Antibody Fv variants against an HNH nuclease domain-containing protein

The target is an HNH nuclease domain-containing protein, or one domain of it: MIGRPKWGGQVAKTLTSLTLATYGRVCHLCGRPGASTADHVIPRSRGGRDALDNLRPAHLSCNQSRGDMTLDEWFASHPLPSVVDLAPSRDW

The starting Fv, numbered sequentially along each chain, is: VH: QVQLVQSGAEVKKPGASVKVSCKAFGYTFTDYFIHWVRQAPGQGLEWVGWIAPDNGSTRYAQKFQGRVTMTRDTSISTAYMELSRLRSDDTAVYYCARDSSRHLYGGLDYWGQGTMVTVSS VL: DIQMTQSPSSVSASVGDRVTIACQASQSVESMLNWYQQRPGKAPQLLIYKASNLQSGVPSRFSGSGSGTDFTLTINSLQPEDFATYYCQQDLMLPLTFGGGTKLEIK

Structure prediction before any mutation:
């Protein structure tokens, strides 16, 4: 039947605001603060839904650079920063 | 050094509510999401939901929507989970757990000791 | 929801053995899969995140592999303290979902 509406307009603005309010402003693609957009975890071109469960905060530049890459493709060339190691939760 | 300490065991009747607390130590409480995960006796793990402690935002698994409320008090670094209209199949150990990173796909790196909630019919 | 299926449900092995535990997702989770160890009466503990990354402090005898729908946890020299139940869990999509668990008995 009819295809999906394009990502944009009021729906995208509303979902972006909800994404940032829900998940905060740390970019899920680079791990740094300052996210201002919502990025589809599963891209729309790969069948991803326009739903809060499938949206995460991202910088505009990271979002655009990712395009429709899978997260595996993206992280292969853009590894997330290491978290400072804490003492292990148990002695091994 | 990172530690999550939960409130003690609870026994409830069907129809009642329970509120479990989870106090965080050894890190900046507002930097990491807190998840709640439950485990019925002899069963596997089931995700209940999460809370973002900095702004109080929550997401719940659909089966708990309308019965669970997650809150926090940042002044005492404590997260809470309240489950209402309890039934016998809500009997489980309820864990709080810290997201190892905020949206960075790192798993749940520190867990509370668990709180047994028994709902007797 | 993404369903996670573990096999076997239980396994017996001897100290020093190599043990392999499988996890299958109902749809691709890419590499967004974590492994936890739960000793009897204790909370789960994170072993591996993003399919193959060892959590800090976890012994190198533990390793993870796989992507997409099929994943493996391997223990390369089973020790007595590895008696536990092991869970896989995906974090690509909400709700987060766990496998049913694999109980490892050392004998």
């Amino acid at each position: 039947m009819i295809g999906r509406p394009k990502w944009g307009g009021q729906v995208a603005k509303t979902l972006t605001s909800l994404t940032l309010a829900t998940y905060g402003r740390v970019c899920h693609l680079c791990g740094r603060p300052g996210a201002s957009t919502a990025d589809h975890v599963i891209p729309r071109s790969r069948g991803g839904r326009d739903a809060l469960d499938n949206l995460r905060p991202a910088h505009l530049s990271c979002n655009q650079s990712r395009g429709d890459m899978t997260l595996d493709e993206w992280f292969a060339s853009h590894p997330l920063p290491s978290v400072v190691d804490l003492a292990p939760s148990r002695d091994w | 050094q990172v530690q999550l300490v939960q409130s003690g065991a609870e026994v409830k009747k069907p129809g009642a509510s329970v509120k479990v607390s989870c106090k965080a130590f050894g890190y900046t409480f507002t930097d990491y999401f807190i998840h709640w995960v439950r485990q019925a006796p002899g069963q596997g793990l089931e995700w209940v939901g999460w809370i973002a402690p900095d702004n109080g935002s929550t997401r719940y698994a659909q089966k708990f929507q309308g019965r669970v409320t997650m809150t926090r008090d940042t002044s005492i670094s404590t997260a809470y989970m309240e489950l209402s209209r309890l039934r016998s199949d809500d009997t489980a150990v309820y864990y709080c757990a810290r997201d190892s990173s905020r949206h960075l796909y790192g798993g749940l790196d520190y867990w509370g000791q668990g709180t047994m909630v028994t709902v007797s019919s | 929801d993404i369903q996670m299926t573990q096999s076997p449900s239980s396994v017996s092995a001897s100290v020093g053995d190599r043990v392999t535990i499988a996890c299958q997702a109902s749809q691709s989770v890419e590499s967004m899969l974590n492994w936890y160890q739960q000793r009897p009466g204790k909370a789960p503990q994170l072993l591996i995140y993003k399919a193959s990354n060892l959590q800090s402090g976890v012994p190198s005898r533990f390793s993870g592999s796989g992507s997409g729908t099929d994943f493996t946890l391997t223990i390369n020299s089973l020790q007595p303290e590895d008696f536990a139940t092991y869970y896989c869990q995906q974090d690509l999509m909400l709700p987060l979902t766990f496998g049913g668990g694999t109980k490892l008995e050392i004998k």

All structures here are computed, and every effect comes from comparing predictions rather than from measurement.

The first variant is heavy R102→N + light E30→R. Heavy R102 only grazes target Y23, G24 and V26, whereas light E30, in CDR-L1, rests against target T70 and L71 and hydrogen-bonds to the backbone of L71 and D72. The pair is predicted to weaken binding greatly, and the starting design remains the current lead. No reliable pose emerges. Arginine may be unable to replace the glutamate's backbone bonds, despite the nearby negative charge of target D72, but the two edits are not separated.

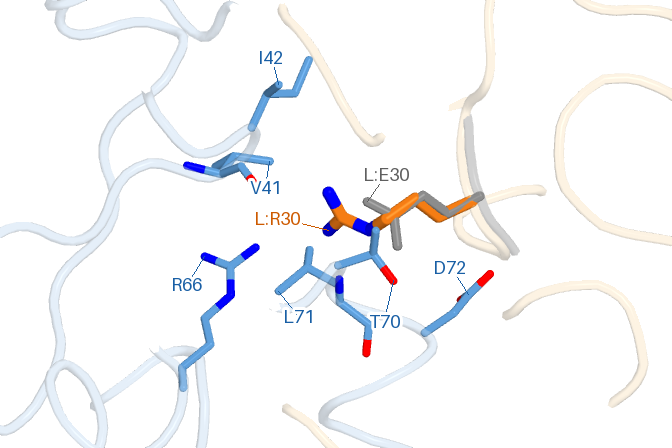
Light E30→R laid onto the earlier pose near target T70, L71 and D72, with the old side chain gray, the new one orange and target residues blue. Throughout, dashed lines are the polar contacts of just the one model drawn; the description keeps to bonds found in a majority of the models.

Heavy R102→G removes the same CDR-H3 side chain from beside target Y23, G24 and V26. Affinity is expected to stay about the same, and the edit is not kept. Glycine makes no steady contact, while heavy H103 and L104 pick up contacts with target V26. The arginine appears dispensable.

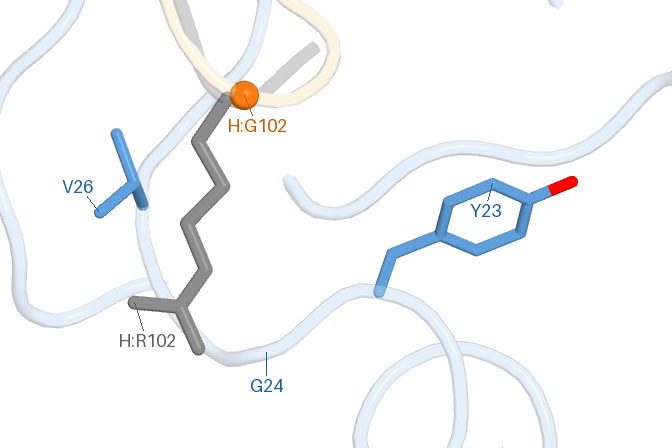
Heavy R102→G with target Y23, G24 and V26.

In CDR-L3, light M93→L replaces a methionine lying against target V41, D53 and N54. This edit is predicted to strengthen binding, and the variant becomes the current lead. Leucine keeps target V41 and N54 and trades D53 for I42; light L92 also reaches target I42, and heavy Y105 settles against target H28. A branched hydrophobic side chain probably fits the nonpolar V41 and I42 pair better.

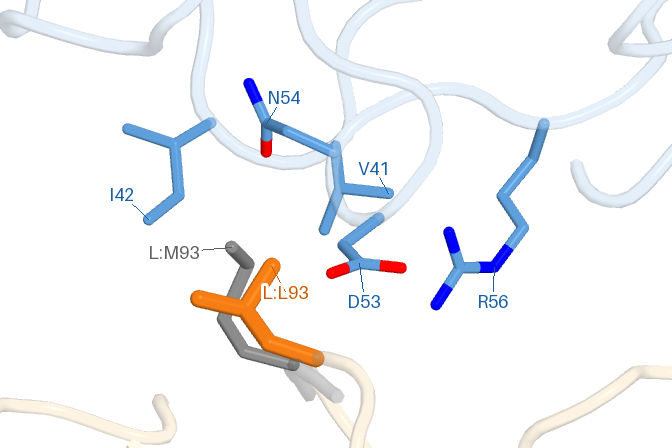
Light M93→L with target V41, I42, D53 and N54.

Light S31→N alters a CDR-L1 serine that hydrogen-bonds to target D72 through both backbone and side chain. It is expected to reduce affinity sharply and is set aside. Asparagine still touches D72 but makes neither bond, which suggests that the small hydroxyl group allows a geometry that the larger amide does not.

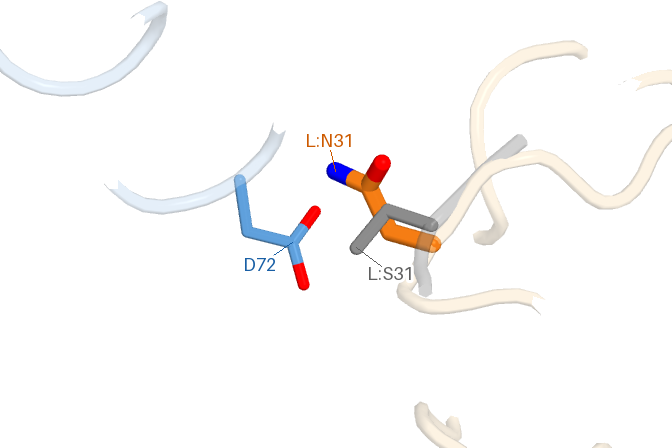
Light S31→N with target D72.

Heavy H103→Y enlarges a CDR-H3 residue that contacts target L80 in the current lead. Predicted binding is essentially unchanged, so histidine stays. Tyrosine retains L80 and adds target V26, H28 and G31; the contacts do not explain why this wider reach brings no benefit.

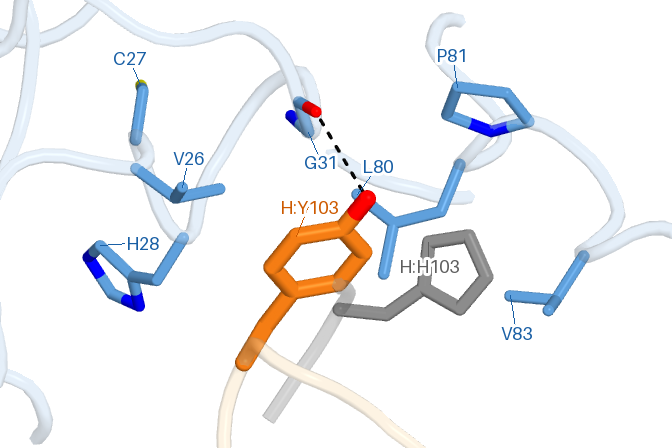
Heavy H103→Y with target V26, H28, G31 and L80.

Heavy Y105→R + light L92→D changes both CDR3 loops. Heavy Y105 hydrogen-bonds to target H28 and lies against H28, L71 and F75, while light L92 covers target V41 and I42 and bonds to target R56 through its backbone. The combination is predicted to destabilize the complex severely and is dropped. The Fv cannot be placed with confidence. Putting charges against largely nonpolar surfaces is a plausible cause, though either edit could be responsible.

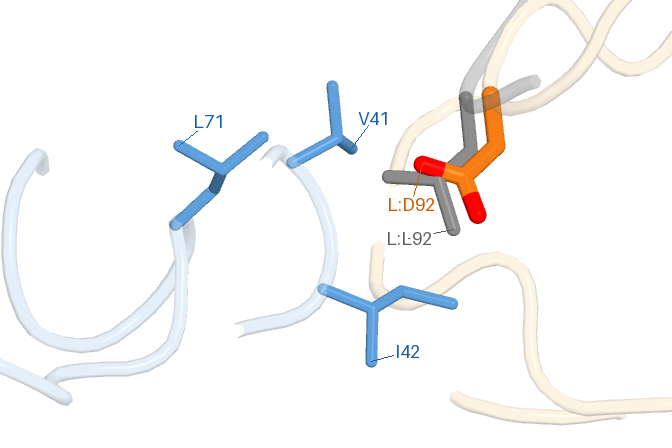
Light L92→D laid onto the earlier pose near target V41, I42 and L71.

Light S31→N + light L93→M replaces the serine bonded to target D72 and the leucine touching target V41, I42 and N54. Together they are expected to hurt considerably, and the current lead stands. No dependable pose is available, but the result agrees with the earlier single edits, which favor serine and leucine at these positions.

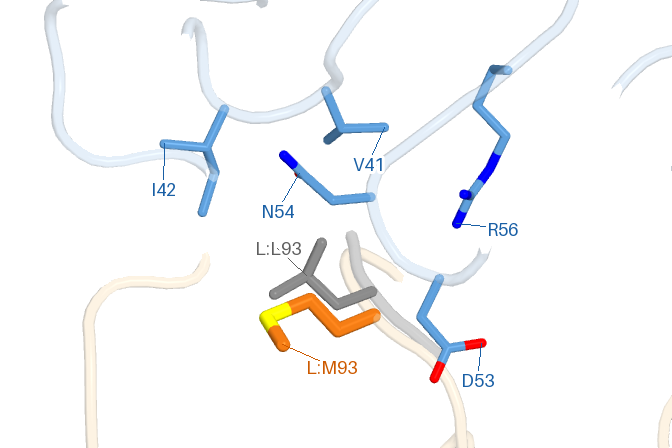
Light L93→M laid onto the earlier pose near target V41, I42, D53 and N54.

Heavy W50→L + light K50→W edits the CDR2 loops, where heavy W50 presses on target Y23 and light K50 only brushes target F75 and L80. This variant is predicted to weaken binding by a wide margin and is not carried forward. Its pose is uncertain. Leucine may cover Y23 poorly, or the new tryptophan may crowd the interface, and the variant cannot distinguish the two.

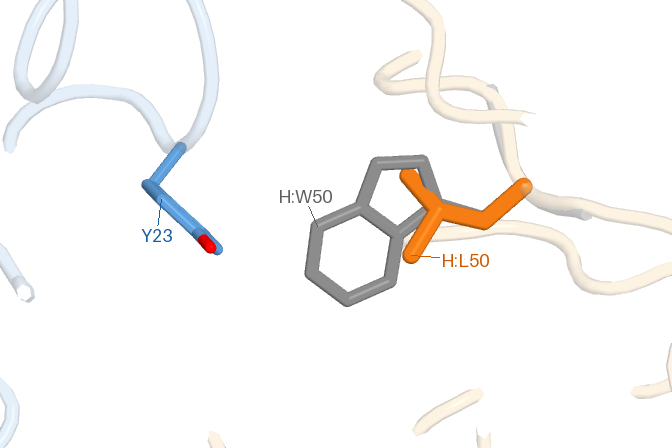
Heavy W50→L laid onto the earlier pose near target Y23.

Heavy S57→G removes a CDR-H2 side chain that touches target T22 and hydrogen-bonds to the backbone of A21 and T22. The edit is expected neither to help nor to hurt, and the current lead is unchanged. Glycine has only marginal contact with those residues, so the serine's bonds seem to contribute little on balance.

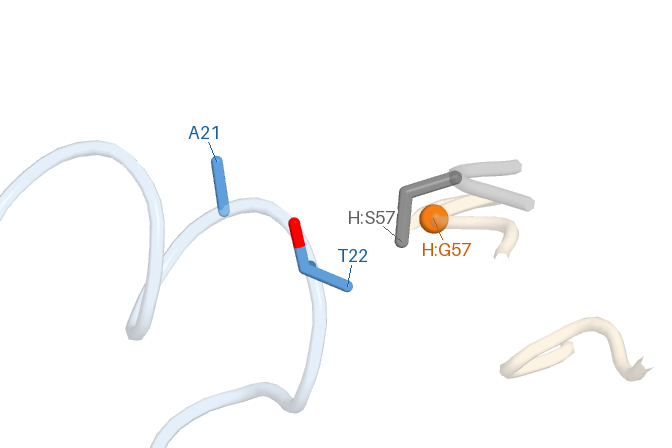
Heavy S57→G with target A21 and T22.

Light N53→T changes a CDR-L2 residue with no consistent target contact. Expected affinity holds level, and the edit is not adopted. Threonine also stays clear of the target, which probably accounts for the indifference.

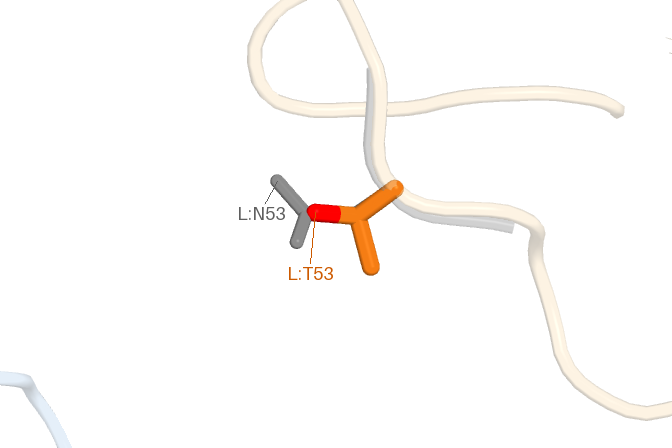
Light N53→T, with no target residue close enough to be drawn.

Heavy D109→S removes a negative charge from a CDR-H3 position that likewise lacks a steady partner on the target. The predicted stability of the complex is about the same, so aspartate remains. Serine gains a hydrogen bond to target D85, but heavy S57 loses its bonds to target A21 and T22, and heavy Y105 its packing against target H28. These changes may cancel.

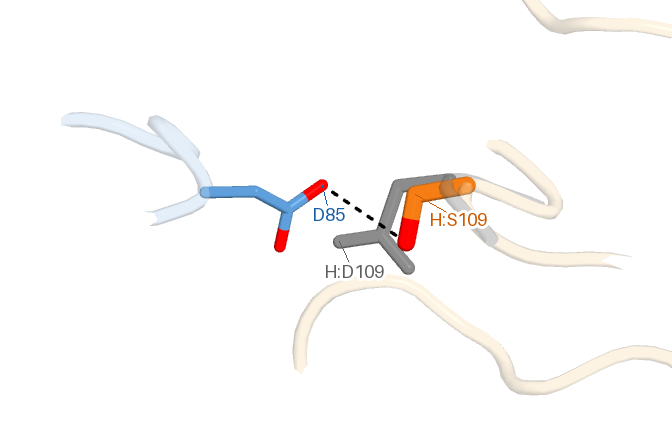
Heavy D109→S with target D85.

In CDR-H2, heavy A52→N lengthens a residue that just reaches target T22. The edit is expected to enhance affinity and joins the current lead. Asparagine lightly touches target T22, Y23 and G24, heavy W50 gains contact with target T22, and heavy S57 loses its bond to target A21. A larger polar side chain may fill space at the end of this target helix, although such faint contacts explain the gain only partly.

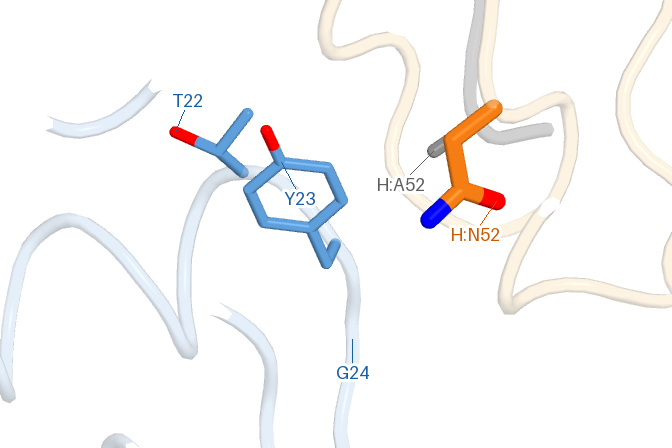
Heavy A52→N with target T22, Y23 and G24.

Light S31→K puts a positive charge in place of the serine hydrogen-bonded to target D72. It is predicted to weaken binding, and serine is retained. Lysine lies against D72 without hydrogen bonds or a salt bridge, and the like charges of light E30 and target D72 are no longer close. As with asparagine, the lost bonds are the likely cost, and the opposite charge apparently does not make up for them.

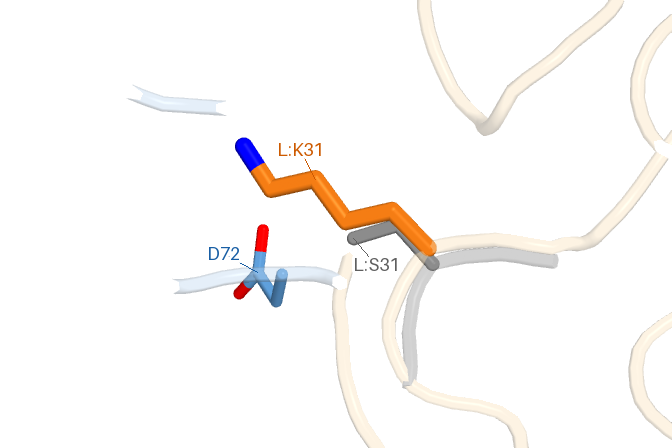
Light S31→K with target D72.

Heavy S57→G + light M32→F replaces a serine that now touches and hydrogen-bonds to target T22, along with a CDR-L1 methionine resting on target L71 and F75. The pair is predicted to stabilize the complex, and both edits enter the current lead. Phenylalanine keeps the methionine's partners, while glycine only skims target A21 and T22. Heavy N52 gains a hydrogen bond to the backbone of target Y23, and light E30 now lies against target D72. Since heavy S57→G alone is neutral in an earlier lead, an aromatic ring on this hydrophobic helix face is the likelier source of the gain, but glycine may also help heavy N52 settle.

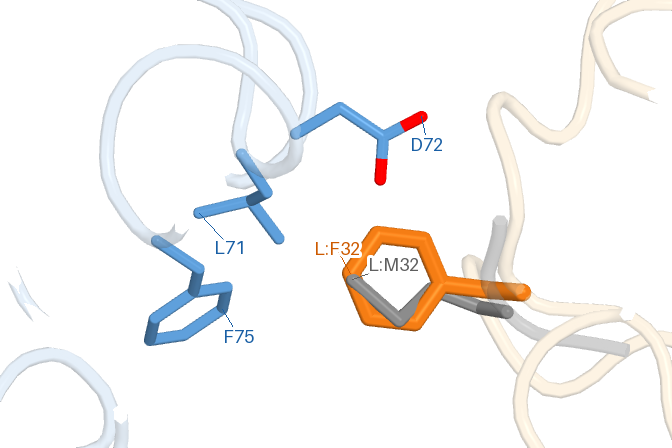
Light M32→F with target L71, D72 and F75.

Heavy Y105→L exchanges the CDR-H3 tyrosine that hydrogen-bonds to target H28 and contacts H28, L71 and F75. No appreciable change in affinity is expected, and tyrosine stays. Leucine keeps only target F75, so nonpolar contact there may be enough, with the bond to H28 adding little.

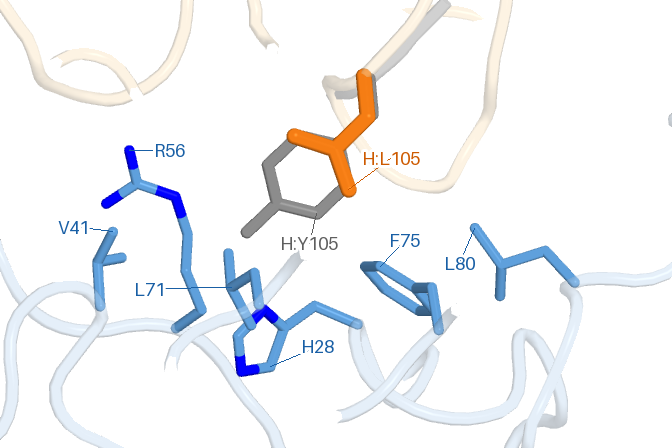
Heavy Y105→L with target H28, L71 and F75.

The best design overall carries heavy A52→N + heavy S57→G + light M32→F + light M93→L. Its interface is modelled with confidence, and the edits together are predicted to strengthen binding greatly relative to the start.

Its sequence is: VH: QVQLVQSGAEVKKPGASVKVSCKAFGYTFTDYFIHWVRQAPGQGLEWVGWINPDNGGTRYAQKFQGRVTMTRDTSISTAYMELSRLRSDDTAVYYCARDSSRHLYGGLDYWGQGTMVTVSS VL: DIQMTQSPSSVSASVGDRVTIACQASQSVESFLNWYQQRPGKAPQLLIYKASNLQSGVPSRFSGSGSGTDFTLTINSLQPEDFATYYCQQDLLLPLTFGGGTKLEIK

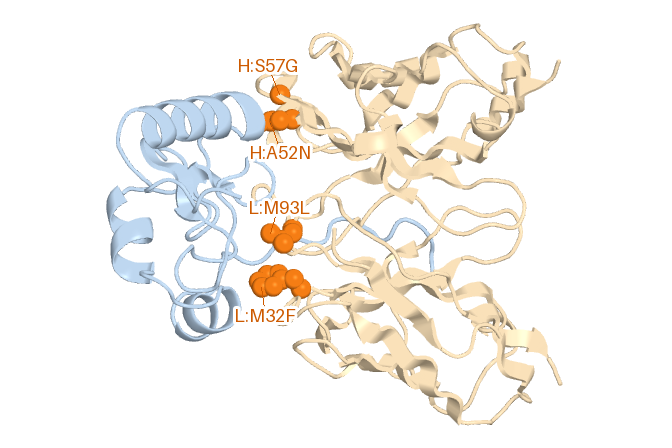
The whole final complex, with the target pale blue, the Fv pale orange and side chains that differ from the start as orange spheres.

The predictions favor a binder that covers two hydrophobic patches with its light chain: leucine at light 93, beside light L92, against target V41 and I42, and probably an aromatic ring at light 32 against target L71 and F75. Heavy 105 shares the second patch and accepts tyrosine or leucine. At target D72 they favor a small hydrogen-bonding serine at light 31, with light E30 bonding to the adjacent target backbone. Around target T22 and Y23, the preferred design places aromatic heavy F33 and W50 and an asparagine at heavy 52, while heavy R59 forms a salt bridge with target D53.

The single edits tried at heavy 57, 102, 103 and 109 and at light 53 make little predicted difference. Asparagine and lysine at light 31 are the clearest things to avoid. On the less certain evidence of paired edits, the predictions also disfavor reversing the charge at light 30, placing charges at heavy 105 and light 92, and shrinking heavy W50 while enlarging light K50.